User: The target is an SRPBCC family protein.

Target sequence: MNNVNLRTEKGVTIITSEVEINASREKVWKVLSLIGEIEKFHPLVKKSEAISHIKSGLGAKRHCELLPMGQMEEEVVEWREGKSFVLEVVGGKMLPPYRFMKGRIDLVELDEKTKVTFLFSYQLKYGILGRMMNALVIRPQFKKAPPKYVNGLKEYVETLNN

Starting minibinder: MEELIRYIRRIGRKVIRRFGASDDKRRRLEREVRLFVRGLRADDDDDDDDDDDDINSIKEFLFHLFRQIVFPEGSEARAEELLEFIRSQ

In silico complex, binder last:
């Protein structure tokens, strides 16, 4: 079941996907906190690696090679241990002209499960032109990634359960 | 504005010629260029003072528009070739 919410207001697009994972918040966090290892579960990430000395926490950075093409470098700009973090895109290759692109992960523990919310937000350059390019080209491509993120994470984490 | 539109249309024709688009892809590309131009005209009177003078950003948008039509399979090497071609115009 894909729980995808998508909205665009004044050029800012927000795509949200959620999943419930049959694992403790600690187990889910352990997978997510090593930010350079996203290739282990995200089917649209061909290769990833940490490019900072630290692998987790505020200021950690990663490089991702994307499918079908392109590269993205991201930096942790917010970090709440065990609960949430925010990555901001700080560079890349073959990305659309953007003002910002950010990804936020939130974890909420529910009895014996963890609800993971991935929120991807971005704004393209060029006001109305950017909004048109978003509707015609960029948003249709980008909306595919958040559900694959959370579902890939669920499958990976639940495979790790003893 | 009219010079920019002529320039964009010329780039579109050169992309079709260089990268061998089929008749269906050519018609789709021509339609998408018309929509792109319409969007560019509509953007003219909004928050565009610092963004609309950036021809390189327009070329980057054109790359994404043309790539999805000409190379839908997504070869990175072909995508780089197209991007370099557009940038050189």
């Amino acid at each position: 079941m894909n729980n995808v919410n998508l909205r665009t207001e004044k050029g800012v697009t927000i795509i949200t996907s959620e999943v419930e994972i049959n694992a403790s918040r600690e187990k889910v966090w352990k997978v997510l906190s090593l930010i350079g290892e996203i290739e282990k579960f995200h089917p649209l990430v061909k290769k990833s690696e940490a490019i900072s000395h630290i692998k987790s926490g505020l200021g950690a950075k990663r490089h991702c090679e994307l499918l079908p093409m392109g590269q993205m470098e991201e930096e942790v700009v917010e970090w709440r241990e065990g609960k949430s973090f925010v990555l901001e895109v700080v560079g890349g290759k073959m990305l659309p002209p953007y003002r910002f692109m950010k990804g936020r992960i939130d974890l909420v523990e529910l009895d014996e499960k963890t609800k993971v919310t991935f929120l991807f937000s971005y704004q393209l350059k060029y006001g109305i032109l950017g909004r048109m390019m978003n509707a015609l080209v960029i948003r249709p491509q980008f909306k595919k990634a958040p559900p694959k993120y959370v579902n890939g994470l669920k499958e990976y984490v639940e495979t790790l359960n003893n | 504005m009219e010079e920019l539109i002529r320039y964009i249309r010329r780039i579109g024709r050169k992309v079709i010629r260089r990268f061998g688009a089929s008749d269906d892809k050519r018609r789709r590309l021509e339609r998408e260029v018309r929509l792109f131009v319409r969007g560019l005209r509509a953007d003219d009177d909004d928050d565009d003072d610092d963004d609309d003078d950036d021809i390189n950003s327009i070329k980057e948008f054109l790359f994404h528009l043309f790539r999805q039509i000409v190379f839908p399979e997504g070869s990175e090497a072909r995508a780089e070739e197209l991007l370099e071609f557009i940038r050189s115009q």

Advisor: The structures and binding effects here are model predictions, so experiments might show something different.

User: What does changing binder leucine 83 to tyrosine do?

Advisor: The mutant ranks higher and becomes the baseline. In helix 4, Leu83 only grazes target Met94, whereas Tyr83 rests against both Met94 and Lys93. The larger ring probably covers their nonpolar portions better. Binder Glu76 also gains a salt bridge to target Lys46.

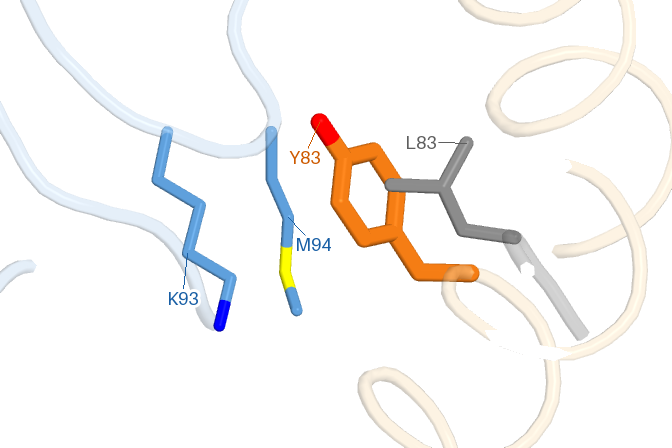
Leucine 83 to tyrosine, with the old side chain gray, the new one orange, and target Lys93 and Met94 blue. Only one of the repeated predictions is pictured each time, with dashes for its possible hydrogen bonds; the text follows the consensus of the predictions, so the two can differ.

User: And serine 57 to aspartate?

Advisor: Computed binding goes up, and this edit joins the baseline. Both side chains sit against target Pro97 and Tyr126 from helix 3. Serine hydrogen-bonds to target Lys125, while aspartate forms a salt bridge with it and a hydrogen bond to Tyr126, so complementary charge likely helps.

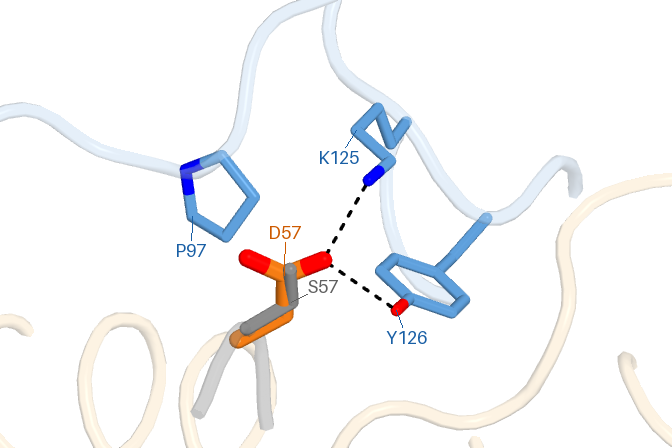
Serine 57 to aspartate, beside target Pro97, Lys125 and Tyr126.

User: What about aspartate 54 to threonine?

Advisor: It ranks about level, so the baseline stays. This helix 3 position trades a backbone hydrogen bond with target Tyr126 for packing against it, apparently an even exchange.

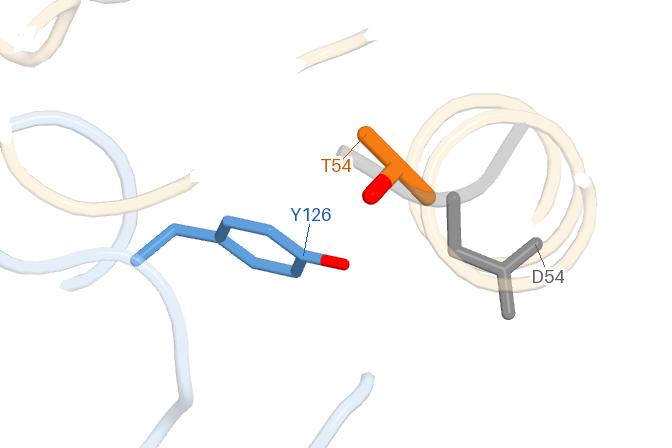
Aspartate 54 to threonine, next to target Tyr126.

User: Glycine 39 to methionine?

Advisor: Computed binding holds steady, and the edit is dropped. Gly39, in helix 2, skims target Ile128, Leu129 and Met132. Methionine settles against the latter two, but that added hydrophobic contact brings no clear gain.

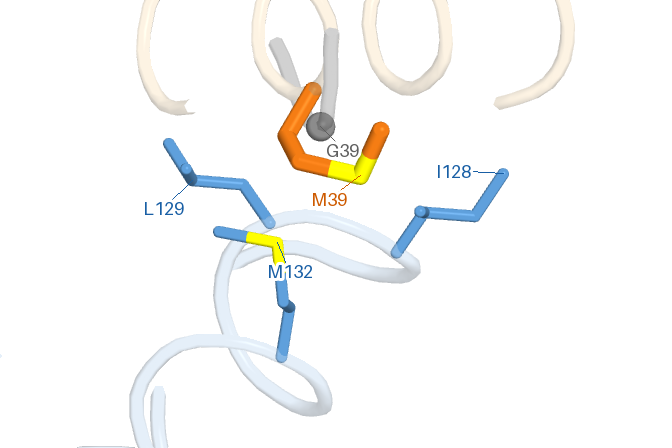
Glycine 39 to methionine, with target Ile128, Leu129 and Met132.

User: How do phenylalanine 36 to methionine and phenylalanine 61 to leucine fare together?

Advisor: This mutant comes out far behind in the prediction and is set aside. Both rings, on helices 2 and 3, touch target Leu129 and Met133. Afterward, binder Met36 loses Met133 and binder Leu61 loses Leu129. Removing both rings probably leaves this hydrophobic patch poorly covered, though the pair cannot show which edit matters more.

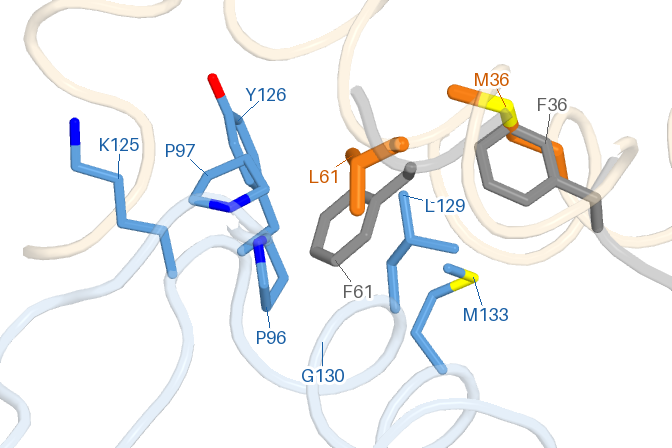
Phenylalanine 36 to methionine and phenylalanine 61 to leucine, near target Pro97, Tyr126, Leu129 and Met133.

User: Aspartate 52 to arginine?

Advisor: The ranking hardly moves, so Asp52 remains. Its backbone hydrogen bond with target Tyr126 gives way to packing by arginine. Charge seems to matter little at this loop position.

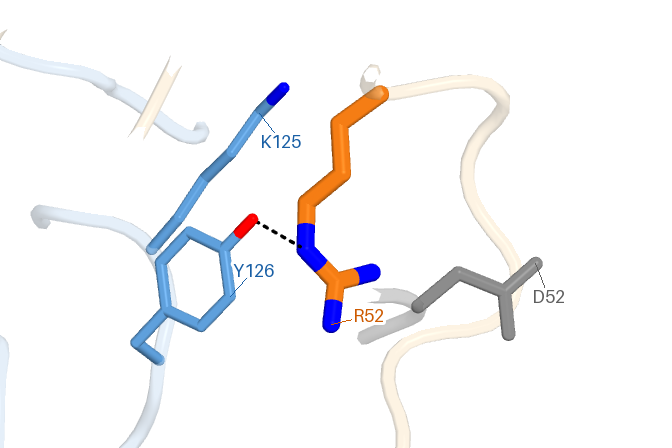
Aspartate 52 to arginine near target Lys125 and Tyr126, with the old binder overlaid on the new pose.

User: What happens with glutamate 32 to aspartate?

Advisor: It ties with the baseline and is not kept. Glu32, in helix 2, only brushes target Leu136, and the shorter aspartate makes no lasting contact, so there is probably little to lose.

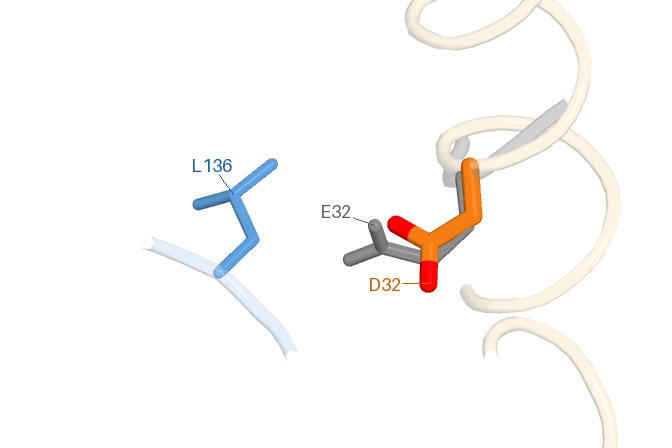
Glutamate 32 to aspartate, with target Leu136.

User: And aspartate 57 to asparagine with phenylalanine 61 to isoleucine?

Advisor: The mutant ranks far lower, and neither edit is kept. Its placement on the target is too uncertain to describe new contacts. Asparagine lacks the charge that pairs with target Lys125, and isoleucine lacks the ring that meets target Pro97, Tyr126, Leu129 and Met133. Either or both could be responsible.

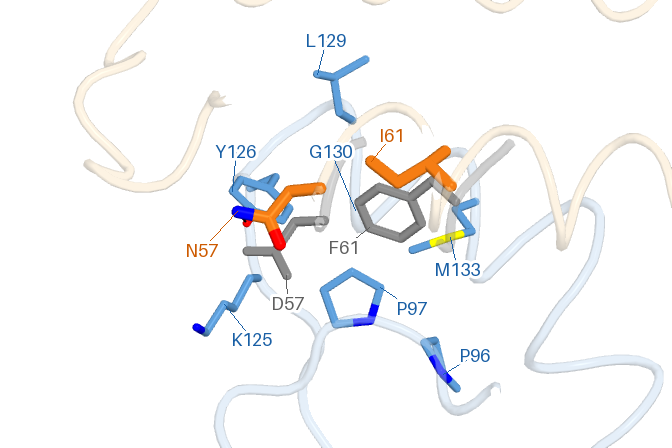
Aspartate 57 to asparagine and phenylalanine 61 to isoleucine, with target Pro97, Lys125, Tyr126, Leu129 and Met133.

User: Glutamate 84 to glutamine?

Advisor: Computed binding is essentially unchanged, and Glu84 stays. From helix 4, either residue scarcely reaches target Lys93, which may explain why the charge is dispensable.

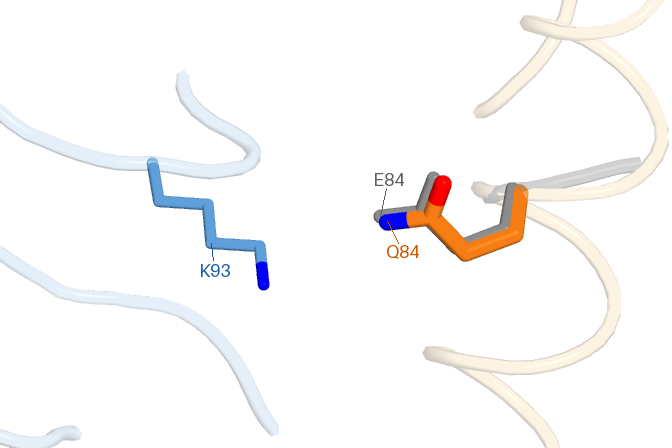
Glutamate 84 to glutamine, near target Lys93.

User: How does histidine 64 to tryptophan do?

Advisor: It comes out even in the prediction, leaving His64 in helix 3. Both residues hydrogen-bond to the backbone of target Met94 and touch Pro96 and Ile138. Tryptophan also reaches target Met69, Val137, Gln141 and Phe142. The contacts do not explain why this brings no benefit.

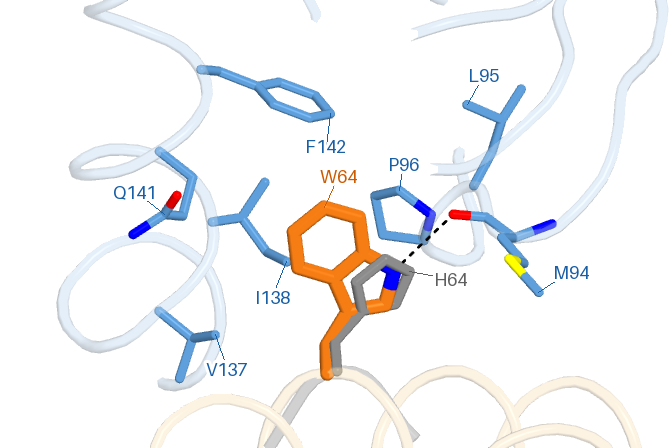
Histidine 64 to tryptophan, among target Met94, Pro96, Val137, Ile138, Gln141 and Phe142.

User: Glutamate 60 to isoleucine?

Advisor: The mutant ranks about the same, so the baseline holds. Either side chain leans on target Pro97 from helix 3, suggesting that glutamate's carbon stem already supplies enough nonpolar contact.

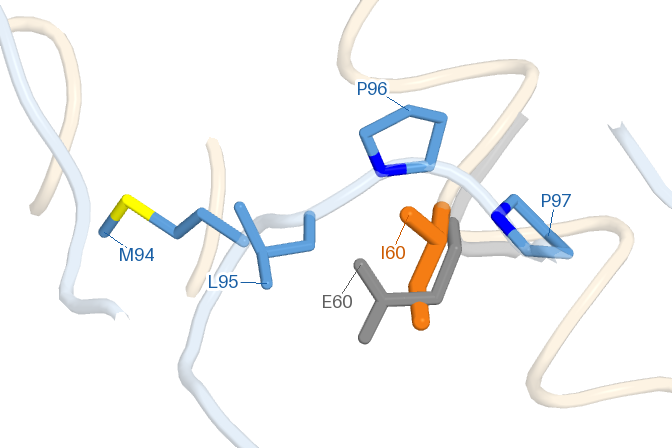
Glutamate 60 to isoleucine, beside target Met94, Leu95, Pro96 and Pro97.

User: What about phenylalanine 61 to methionine?

Advisor: Computed binding stays level, and Phe61 is retained. Methionine preserves the ring's contacts with target Pro97, Tyr126, Leu129 and Met133, so a flexible hydrophobic chain seems able to stand in.

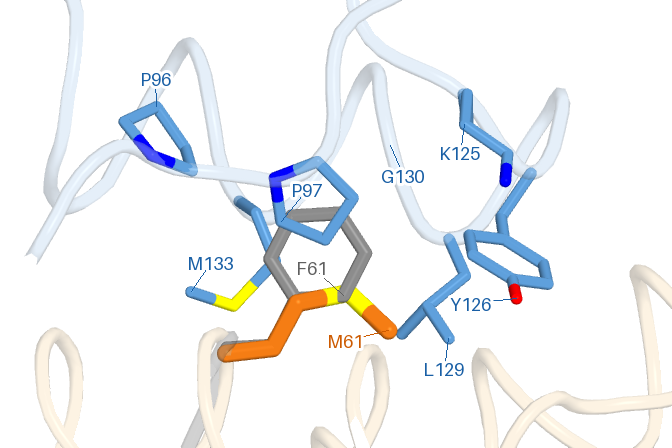
Phenylalanine 61 to methionine, facing target Pro97, Tyr126, Leu129 and Met133.

User: Alanine 42 to leucine together with phenylalanine 61 to leucine?

Advisor: The pair ranks alongside the baseline and is not adopted. Position 42, in helix 2, touches target Ile128 either way. Binder Leu61 loses target Tyr126 but keeps Pro97, Leu129 and Met133. Its tolerance here suggests that the earlier drop with Leu61 involves losing binder Phe36, alone or in combination.

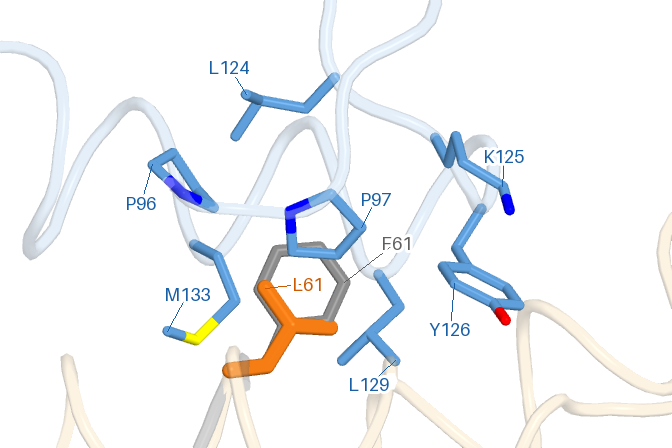
Phenylalanine 61 to leucine, with target Pro97, Tyr126, Leu129 and Met133.

User: And alanine 42 to arginine with alanine 79 to threonine?

Advisor: The prediction shows no real change, so both alanines stay. Binder Arg42 still meets target Ile128, and Thr79 in helix 4 still meets target Met69. The larger side chains find no new partners.

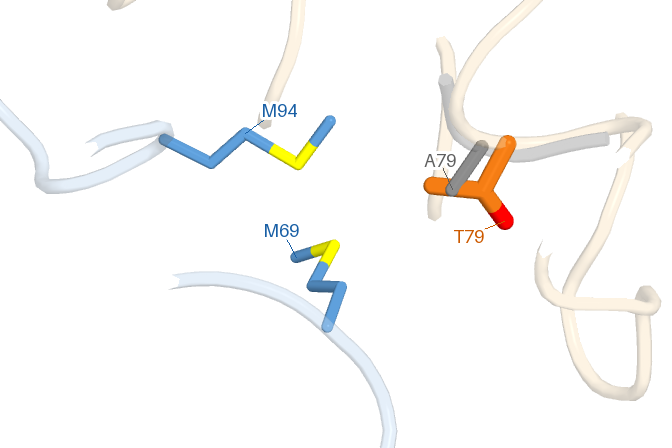
Alanine 79 to threonine, beside target Met69 and Met94.

User: What does aspartate 57 to lysine do?

Advisor: Computed binding goes down sharply, and Asp57 stays. Lysine still lies against target Pro97 and Tyr126, but the salt bridge and hydrogen bond disappear, and its positive charge sits close to target Lys125. Replacing attraction with repulsion is the likely cause.

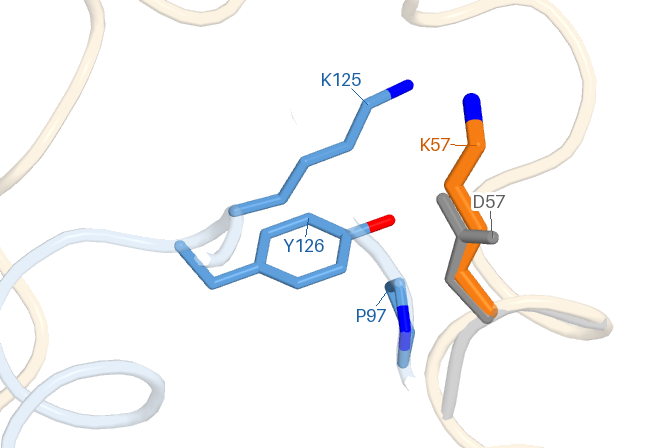
Aspartate 57 to lysine, beside target Pro97, Lys125 and Tyr126.

User: How about glycine 39 to alanine with aspartate 46 to arginine?

Advisor: This mutant comes out ahead in the prediction, and both edits enter the baseline. Binder Ala39 nestles against target Ile128 and Leu129, which glycine hardly reaches, and alanine generally steadies a helix. In the binder's loop, position 46 loses target Ile128 and puts a positive charge near target Arg131, which looks unfavorable. Alanine is the more plausible contributor, but neither edit is tested alone, and methionine's added packing at 39 gives no gain.

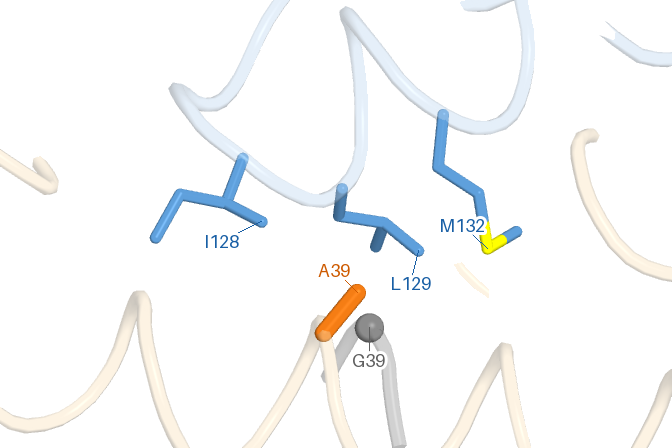
Glycine 39 to alanine, with target Ile128, Leu129 and Met132.

User: Which design is best overall?

Advisor: The one combining leucine 83 to tyrosine, serine 57 to aspartate, glycine 39 to alanine and aspartate 46 to arginine. It ranks far higher than the start, and its interface is predicted with confidence.

Final sequence: MEELIRYIRRIGRKVIRRFGASDDKRRRLEREVRLFVRALRADDDRDDDDDDDDINDIKEFLFHLFRQIVFPEGSEARAEELYEFIRSQ

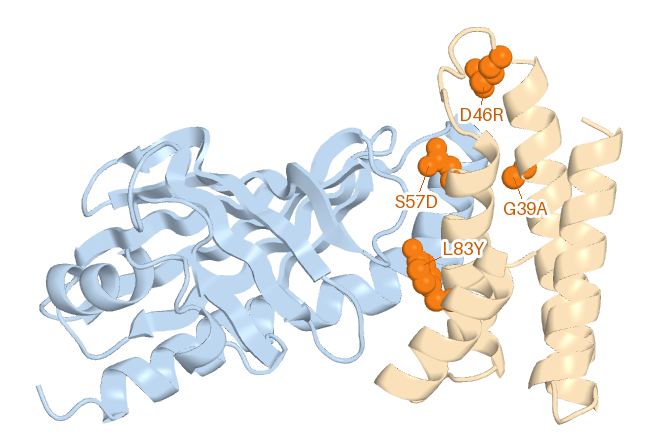
The final complex, with the target pale blue, the binder pale orange, and side chains that differ from the start as orange spheres.

User: What does this target want from a binder?

Advisor: The predictions favor hydrophobic coverage of target Leu129 and Met133, supplied by binder Phe36 and Phe61, with methionine tolerated at 61. They also favor aspartate at 57, opposite target Lys125 and Tyr126, and tyrosine at 83, over target Lys93 and Met94. Binder Ala39 is favored in company with Arg46.

The modelled interface also relies on binder Asp43 and His64 for hydrogen bonds to the target backbone, and Phe63 for covering target Met69 and Met94. Binder Glu76 and Glu80 pair with target Lys46 and Lys93. Of these binder positions, only 64 is varied.

The predictions argue against a positive charge at 57, replacing both rings at 36 and 61, and combining Asn57 with Ile61. Extra bulk at 42, 64 or 79 brings no computed advantage in these mutants.